# Substitutions in a minibinder against a probable chorismate pyruvate-lyase

The target is a probable chorismate pyruvate-lyase from Gammaproteobacteria.

Target sequence: MYALQPLGYHPKESNWQDYHHFTSSQLPGKVRPWLLDRGSLTQRLIKSSKGQFKVQVLSQQWQRPRLSEATLLGLQHREMAIIREVALLCAGQPWVFARSVIPASSLVGRLRRLRKFNDSSLGEMLFRDPSMRRYPFQIAAIDGQSPQLPASMQASGQLWGRRCRFELAARPIMVSEIFLPDFIP

Starting binder: NDDDDDEKDERLALEILMTIFDKYYYYGSTEDELIEYAREKTKETGNKEILEELIEIIKEMFNN

Structure prediction before any mutation:
């Protein structure tokens, strides 16, 4: 009885735009080189923190994706996904809040193992998979008090995030990353 | 052959799962009701692994 999802839950979403929407001067200098980096964010965080990197899993559950996420992934409104939220900790500090959306329809064949993902970085796994295809980044300014962030990570002012549609064996997955106030690269 | 049967089974499992999501989200079905639905819809497949996987997912939906 208590496992039912709240009906009608629709968190206010940020305005995600294709990366071409932004000129270099519109992106803050601290996060700019990270927002458009086409490499593994996890590997870059490991290097920048001199190996002091840890994934802290905040939640993993079956939920309906947000409307803009479902649109990006081409999903019907009824489809649920495994939604995984983590903090990427560098030297014990939360530098990145990451959210992944893995639709039920993408969990076929060998990809079914993604339901049982542990403390490993999903982003790093994606870059090791030879079937991986990546779409262009979308970028958003994120209200620091947005309900998209855990209460402990909320801040005054704006934060910046990116998200990307990936495909593994032609099946879509979304990953988004929001750079947090403690992000000191 | 075995690969074609696996593909059919995966397609069937996904179809059943989409209905399970509707029942969960829009009709407020209980865990036991969804498990019973999964048993009924996989009854004739002969593939016990489909049912086991559907039950795992249903339990995950309620056990977050």
């Amino acid at each position: 009885m208590y496992a039912l999802q709240p009906l009608g839950y629709h968190p206010k979403e940020s305005n995600w735009q294709d990366y071409h929407h932004f000129t270099s001067s519109q992106l803050p200098g601290k996060v700019r080189p990270w927002l458009l980096d086409r490499g593994s964010l996890t590997q870059r965080l490991i290097k920048s923190s001199k190996g002091q990197f840890k994934v802290q899993v905040l939640s993993q559950q079956w939920q309906r994706p947000r409307l803009s996420e479902a649109t990006l992934l081409g999903l019907q409104h009824r489809e649920m996904a495994i939604i995984r939220e983590v903090a990427l900790l560098c030297a014990g500090q939360p530098w990145v809040f990451a959210r992944s959306v893995i639709p039920a329809s993408s969990l076929v064949g060998r990809l079914r193992r993604l339901r049982k993902f542990n403390d490993s970085s999903l982003g790093e796994m994606l870059f090791r998979d030879p079937s991986m295809r990546r779409y262009p980044f979308q970028i958003a300014a994120i209200d620091g008090q947005s309900p998209q962030l855990p209460a402990s990570m909320q801040a005054s002012g704006q934060l910046w995030g990116r998200r990307c549609r990936f495909e593994l064996a032609a099946r879509p997955i979304m990953v988004s990353e929001i750079f947090l106030p403690d992000f000191i690269p | 052959n075995d690969d074609d049967d696996d593909e059919k089974d995966e397609r069937l499992a996904l179809e059943i799962l989409m209905t399970i999501f509707d029942k969960y989200y829009y009709y407020g079905s209980t865990e036991d009701e969804l498990i019973e639905y999964a048993r009924e819809k996989t009854k004739e497949t002969g593939n016990k692994e489909i049912l086991e996987e559907l039950i795992e997912i249903i339990k995950e939906m309620f056990n977050n």

All structures and binding outcomes here were predicted by computation, and none was measured experimentally.

## L14V + M61I + N64Q

With L14V + M61I + N64Q, predicted binding improved, and this design became the running best. Binder Val14 and Ile61 kept their predecessors' contacts with target Ser105 and Trp62, respectively. The longer Gln64 still touched target Gln61 but also reached Trp62, hydrogen-bonding to its backbone. That bond may have helped, although no substitution was tested alone.

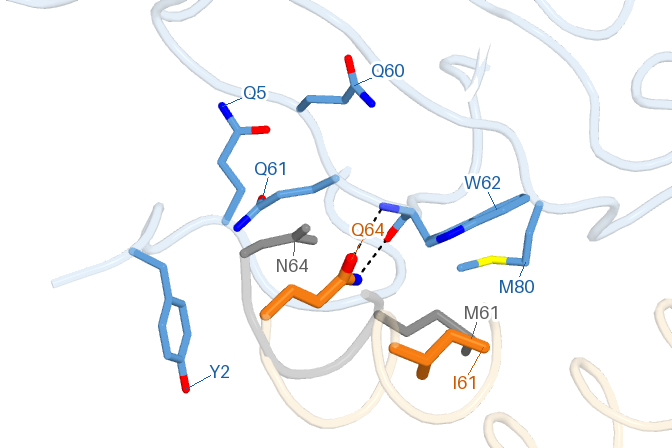
N64Q and M61I near target Gln61 and Trp62, with old side chains gray, new ones orange and target residues blue. Here and below, any dashes link polar atoms that lie close in one sampled model; the text goes by what most predictions agree on, which may be fewer bonds.

## E10I + T19D

E10I + T19D ranked higher and was carried forward. Binder position 10 traded a salt bridge with target Arg112 and a hydrogen bond to Gly109 for packing against Gly109. Asp19 paired with target Arg78, where threonine had made no lasting contact. The binder also moved, its Glu7 reaching target Arg171, so the gain may reflect the whole rearrangement.

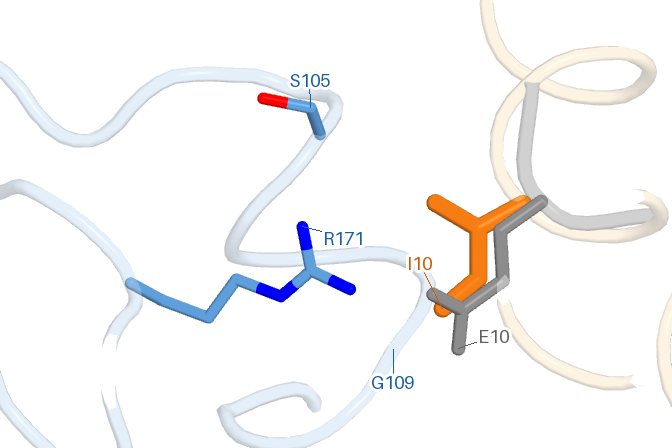
E10I near target Ser105, Gly109 and Arg171, with the old binder overlaid on the new pose.

## L17F + M18Q

L17F + M18Q was predicted to destabilize the complex. Binder Leu17 had only grazed the target, whereas phenylalanine lay against Trp62, Met80 and Ala104. Binder Gln18 lost methionine's contact with target Gln76 but hydrogen-bonded to the Glu79 backbone. These mostly richer contacts did not explain the decline.

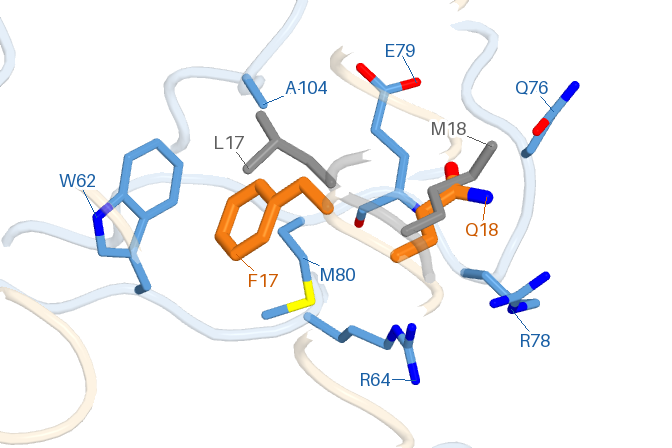
L17F and M18Q among target Trp62, Gln76, Arg78, Glu79 and Met80.

## D19P + Y25L

D19P + Y25L left predicted binding essentially unchanged, and the running best stood. Proline removed the binder's salt bridge from position 19 to target Arg78. In a shifted pose, binder Leu25 met target Arg64 and Met80, whereas tyrosine had touched Leu7. Losses and gains may have cancelled.

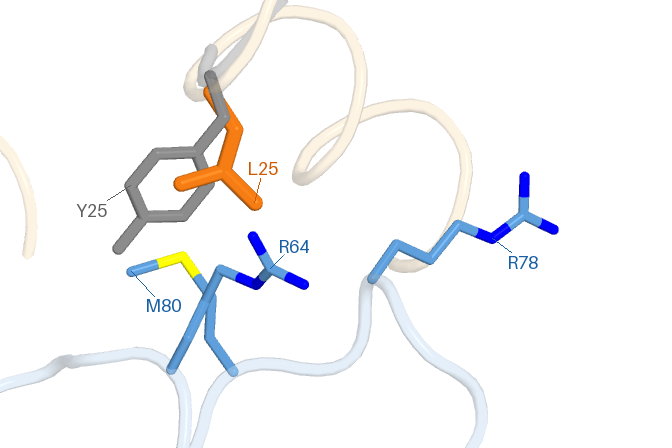
Y25L near target Arg64, Arg78 and Met80, with the old binder overlaid on the new pose.

## D19H + I61V

Predicted binding fell sharply with D19H + I61V. Binder His19 did not maintain the aspartate's pairing with target Arg78, while the smaller Val61 still touched target Trp62. Because the previous design had lost the same salt bridge without a net penalty, that loss was not a sufficient explanation. Thinner cover of the tryptophan may have contributed.

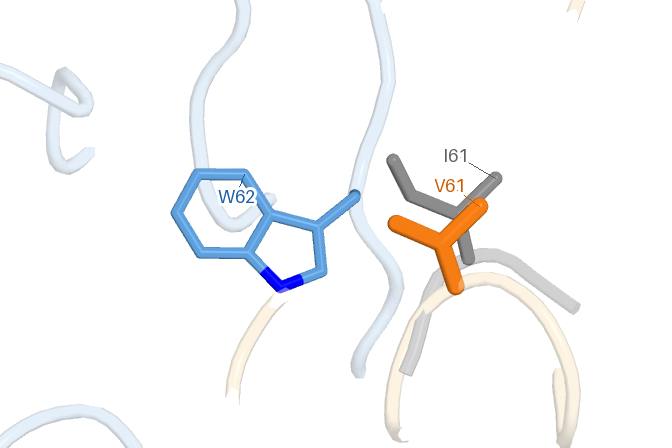
I61V beside target Trp62.

## M18S + Y25L

M18S + Y25L outperformed the running best in silico and replaced it. Methionine had spread across target Gln76, Arg78 and Glu79. Binder Ser18 instead hydrogen-bonded to the Arg78 backbone, while its own backbone bonded to both Arg64 and Arg78. Binder Leu25 retained tyrosine's contact with target Leu7.

Elsewhere, binder Glu15 paired with target Arg78, and binder Leu17 reached target Trp62. A small polar side chain plausibly let the first helix settle against the target's loop, though serine's effect was not isolated.

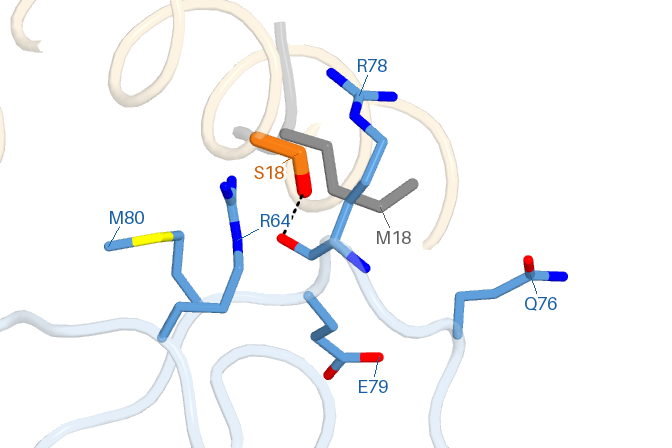
M18S beside target Arg64, Gln76, Arg78 and Glu79.

## L17F + E53A + E56R

L17F + E53A + E56R ranked far lower. Binder Glu53 and Glu56 had formed salt bridges with target Arg112 and Arg115, and both were lost. The binder adopted a different pose, with residue 17 leaving target Trp62 and Met80 for Ile102, Leu168 and Ile173. Removing negative charge and adding positive charge opposite arginines probably disfavored the original placement.

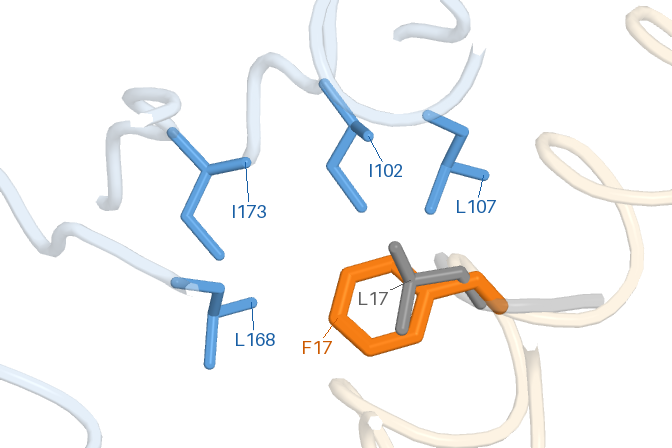
L17F near target Ile102, Leu168 and Ile173, with the old binder overlaid on the new pose.

## F21M + Y26H + E53I

F21M + Y26H + E53I reduced predicted binding. The binder's Phe21 ring had spanned target Gln63, Arg64 and Met80, but methionine retained only Met80. Binder Ile53 lost the salt bridge to target Arg112 and merely brushed Arg115. Position 26 had no regular partner before or after, making the other substitutions the likelier causes.

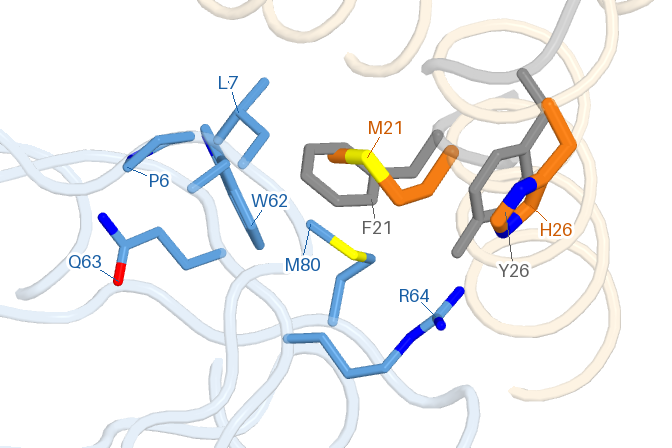
F21M and Y26H near target Leu7, Gln63, Arg64 and Met80.

## S18D + L25M + I57W

The design carrying S18D + L25M + I57W underperformed in silico. Binder Asp18 paired with target Arg64 and hydrogen-bonded to His77 and the Met80 backbone, but the binder's Glu15, Asp19 and Asp22 all lost their salt bridges with target Arg78. Binder Met25 let go of target Leu7, while Trp57 added Ala104 to isoleucine's partners, Trp62 and Arg115. The new contacts apparently did not repay the disruption.

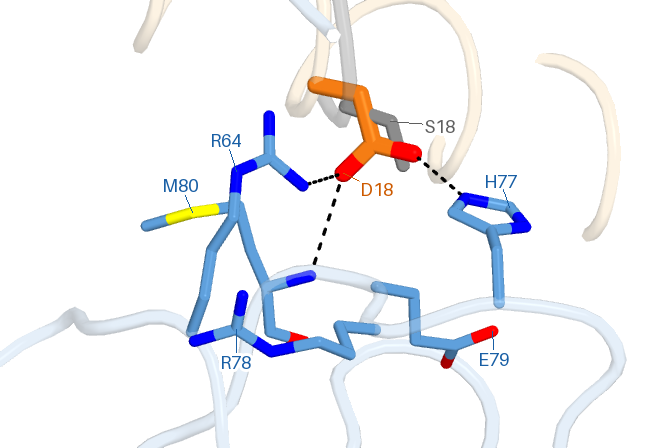
S18D among target Arg64, His77, Arg78 and Met80.

## F21L + T30S

F21L + T30S was predicted to destabilize the complex substantially. Binder Leu21 kept target Arg64 and Met80 but lost Gln63, and binder Ser18 lost the bond from its backbone to target Arg78. Position 30, in a binder loop, stayed out of the interface. As with methionine, the result suggested that leucine replaced the broad aromatic ring poorly.

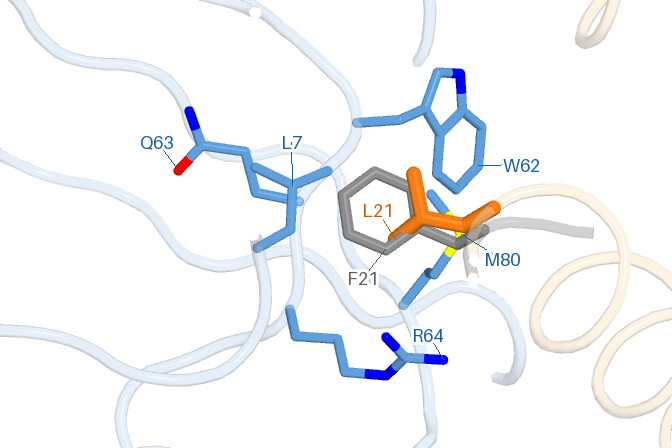
F21L beside target Gln63, Arg64 and Met80.

## S18A + F21P

A large drop in predicted binding followed S18A + F21P. Binder Ala18 lacked serine's hydroxyl and only skimmed target Arg64 and His77, while Pro21 kept none of phenylalanine's contacts. The binder moved, separating its Glu15 and Asp19 from target Arg78. Proline, which cannot donate a backbone hydrogen bond, may also have strained the helix.

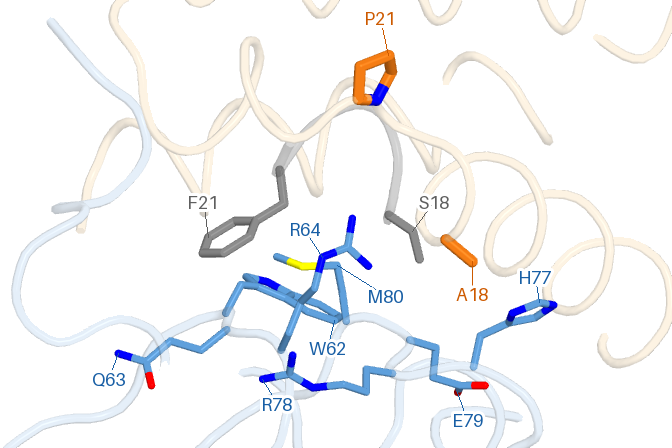
S18A and F21P near target Gln63, Arg64, Arg78 and Met80.

## E7I + L17Y + Q64E

E7I + L17Y + Q64E ranked much lower, and its placement was too uncertain to assign contacts. In the running best, binder Glu7 paired with target Arg171, Leu17 lay against target Trp62 and Met80, and Gln64 bonded to the Trp62 backbone. Lost charge pairing, a bulkier ring or the added terminal charge could each have been responsible.

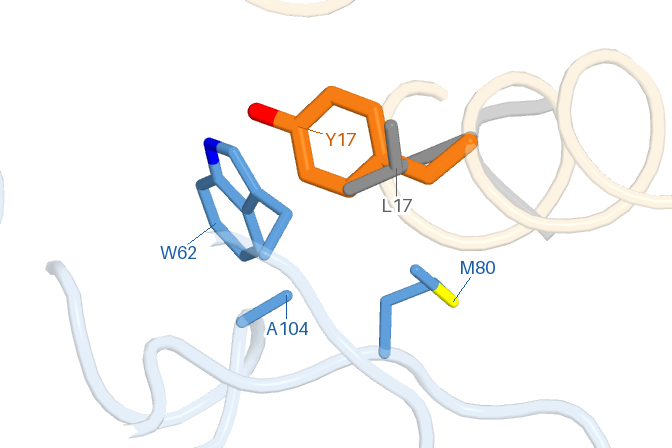
L17Y near target Trp62, Met80 and Ala104.

## D22S + E60L + I61T

Predicted binding was greatly reduced by D22S + E60L + I61T, and no reliable pose emerged. Binder Asp22 had bridged target Arg64 and Arg78, while Glu60 had paired with target Arg115 and Lys116 and hydrogen-bonded to Trp62. Neutral replacements could not form those salt bridges, and threonine made binder position 61, another partner of Trp62, more polar. Both helices probably lost anchorage.

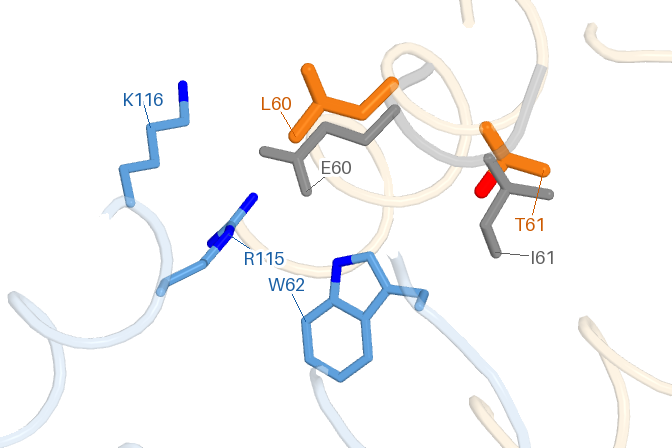
E60L and I61T near target Trp62, Arg115 and Lys116, with the variant overlaid on the earlier pose.

## S18E + D22M + Q64E

S18E + D22M + Q64E underperformed markedly in silico, leaving the binder's position unresolved. Glutamate may have been too large for the spot where binder Ser18 met target Arg64 and Arg78, and methionine lacked the charge with which binder Asp22 engaged them. Binder position 64 also exchanged an amide for an acid, so no single cause could be assigned.

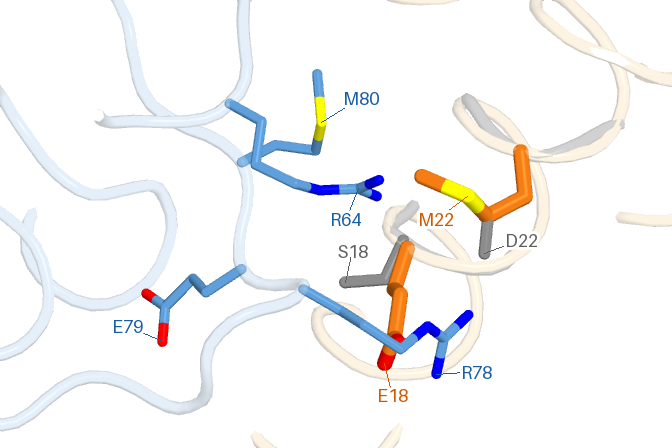
S18E and D22M near target Arg64 and Arg78, with the variant overlaid on the earlier pose.

## E53D + I61V

E53D + I61V ranked lower. Binder Asp53 kept the salt bridge to target Arg112, added one to Arg115, and reached Val108 and the Gly109 backbone. Binder Val61 still touched target Trp62, but binder Leu17 lost both Trp62 and Met80. Weaker nonpolar packing may have outweighed the polar gains, consistent with the earlier design containing Val61.

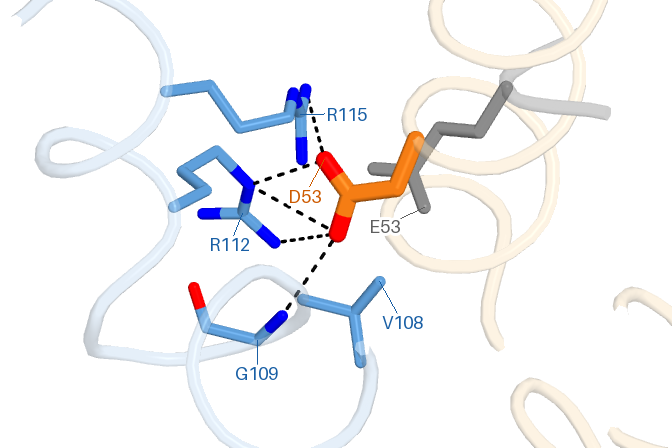
E53D among target Val108, Gly109, Arg112 and Arg115.

## S18D + Q64V

S18D + Q64V was predicted to destabilize the complex severely. Binder Asp18 again paired with target Arg64 in place of serine's hydrogen bonds, and again binder Glu15 and Asp19 lost target Arg78. Binder Val64 gave up glutamine's hold on target Gln61 and Trp62, and the binder changed position. The repetition suggested that an acid at position 18 disturbed the neighboring salt bridges.

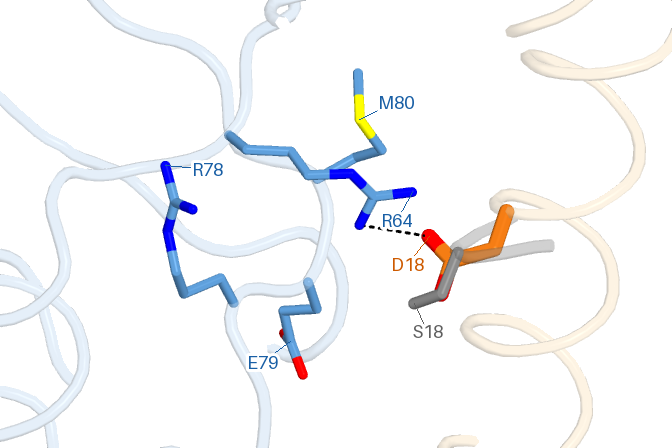
S18D near target Arg64, Arg78, Glu79 and Met80.

## Y26N + E60K

With Y26N + E60K, predicted binding was much reduced and the binder could not be placed with confidence. Binder Tyr26 had made no persistent contact, whereas Glu60 had engaged target Trp62, Arg115 and Lys116. Reversing the charge opposite those basic residues was the likelier cause, although an effect of Y26N on the fold was not excluded.

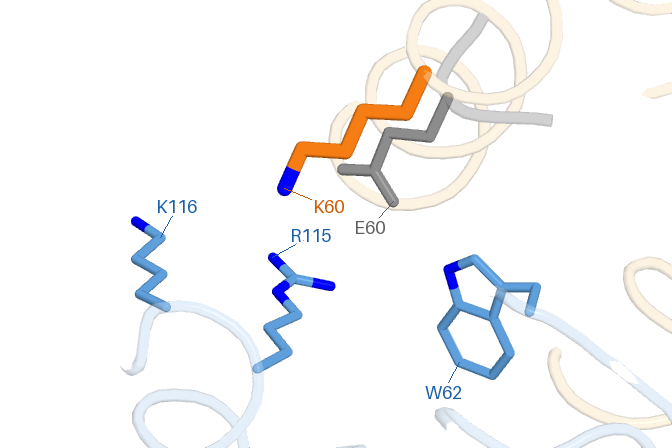
E60K near target Trp62, Arg115 and Lys116.

## I10F + E56F + E60L

I10F + E56F + E60L ranked far below the running best and yielded no dependable arrangement. Phenylalanine added bulk where binder Ile10 had fitted against target Ser105 and Val108. Replacing binder Glu56 and Glu60 removed acidic partners of target Arg115, and in the latter case Lys116. Hydrophobic groups were probably poor replacements opposite this charged patch.

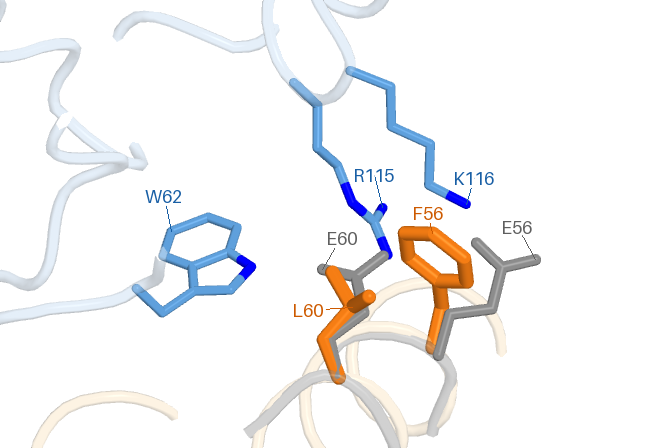
E56F and E60L near target Trp62, Arg115 and Lys116, with the variant overlaid on the earlier pose.

## What the predictions favored

The best design overall carried E10I + L14V + M18S + T19D + Y25L + M61I + N64Q. It ranked far above the starting binder, with a confidently predicted interface.

Final binder: NDDDDDEKDIRLAVEILSDIFDKYLYYGSTEDELIEYAREKTKETGNKEILEELIEIIKEIFNQ

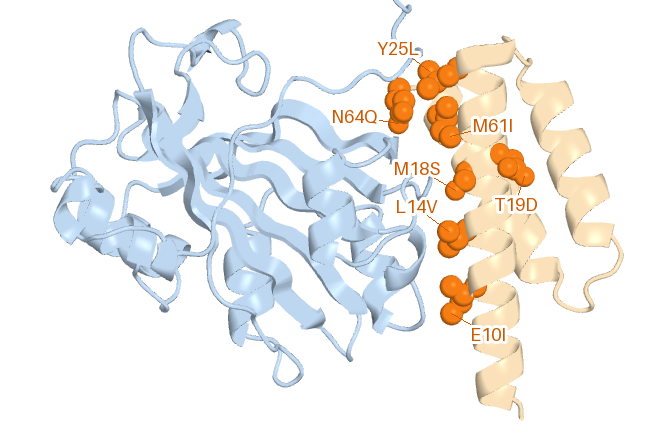
The final complex, with the target pale blue, the binder pale orange and side chains differing from the start as orange spheres.

The predictions favored a nonpolar center flanked by acids, though combined substitutions left individual contributions uncertain. Binder Leu17, Ile57 and Ile61 surrounded target Trp62, while aromatic Phe21 covered target Gln63, Arg64 and Met80. Aliphatic side chains at binder positions 10, 14 and 25 extended this surface.

On the binder's first helix, Glu15, Asp19 and Asp22 met target Arg78, with Asp22 also reaching Arg64 and Glu7 pairing with Arg171. On its third helix, Glu53, Glu56 and Glu60 matched the target's Arg112, Arg115 and Lys116 patch. Small, neutral hydrogen-bonding Ser18 and terminal Gln64 secured the binder to the target backbone.

The predictions argued against neutralizing or reversing the third helix's acids, especially Glu60, and against losing Asp22 or Phe21. They also disfavored aromatics at binder position 17, acids at 18, smaller residues at 61 and replacement of Gln64. Extra contacts at one position were no guarantee of better predicted binding, particularly when neighboring interactions were lost.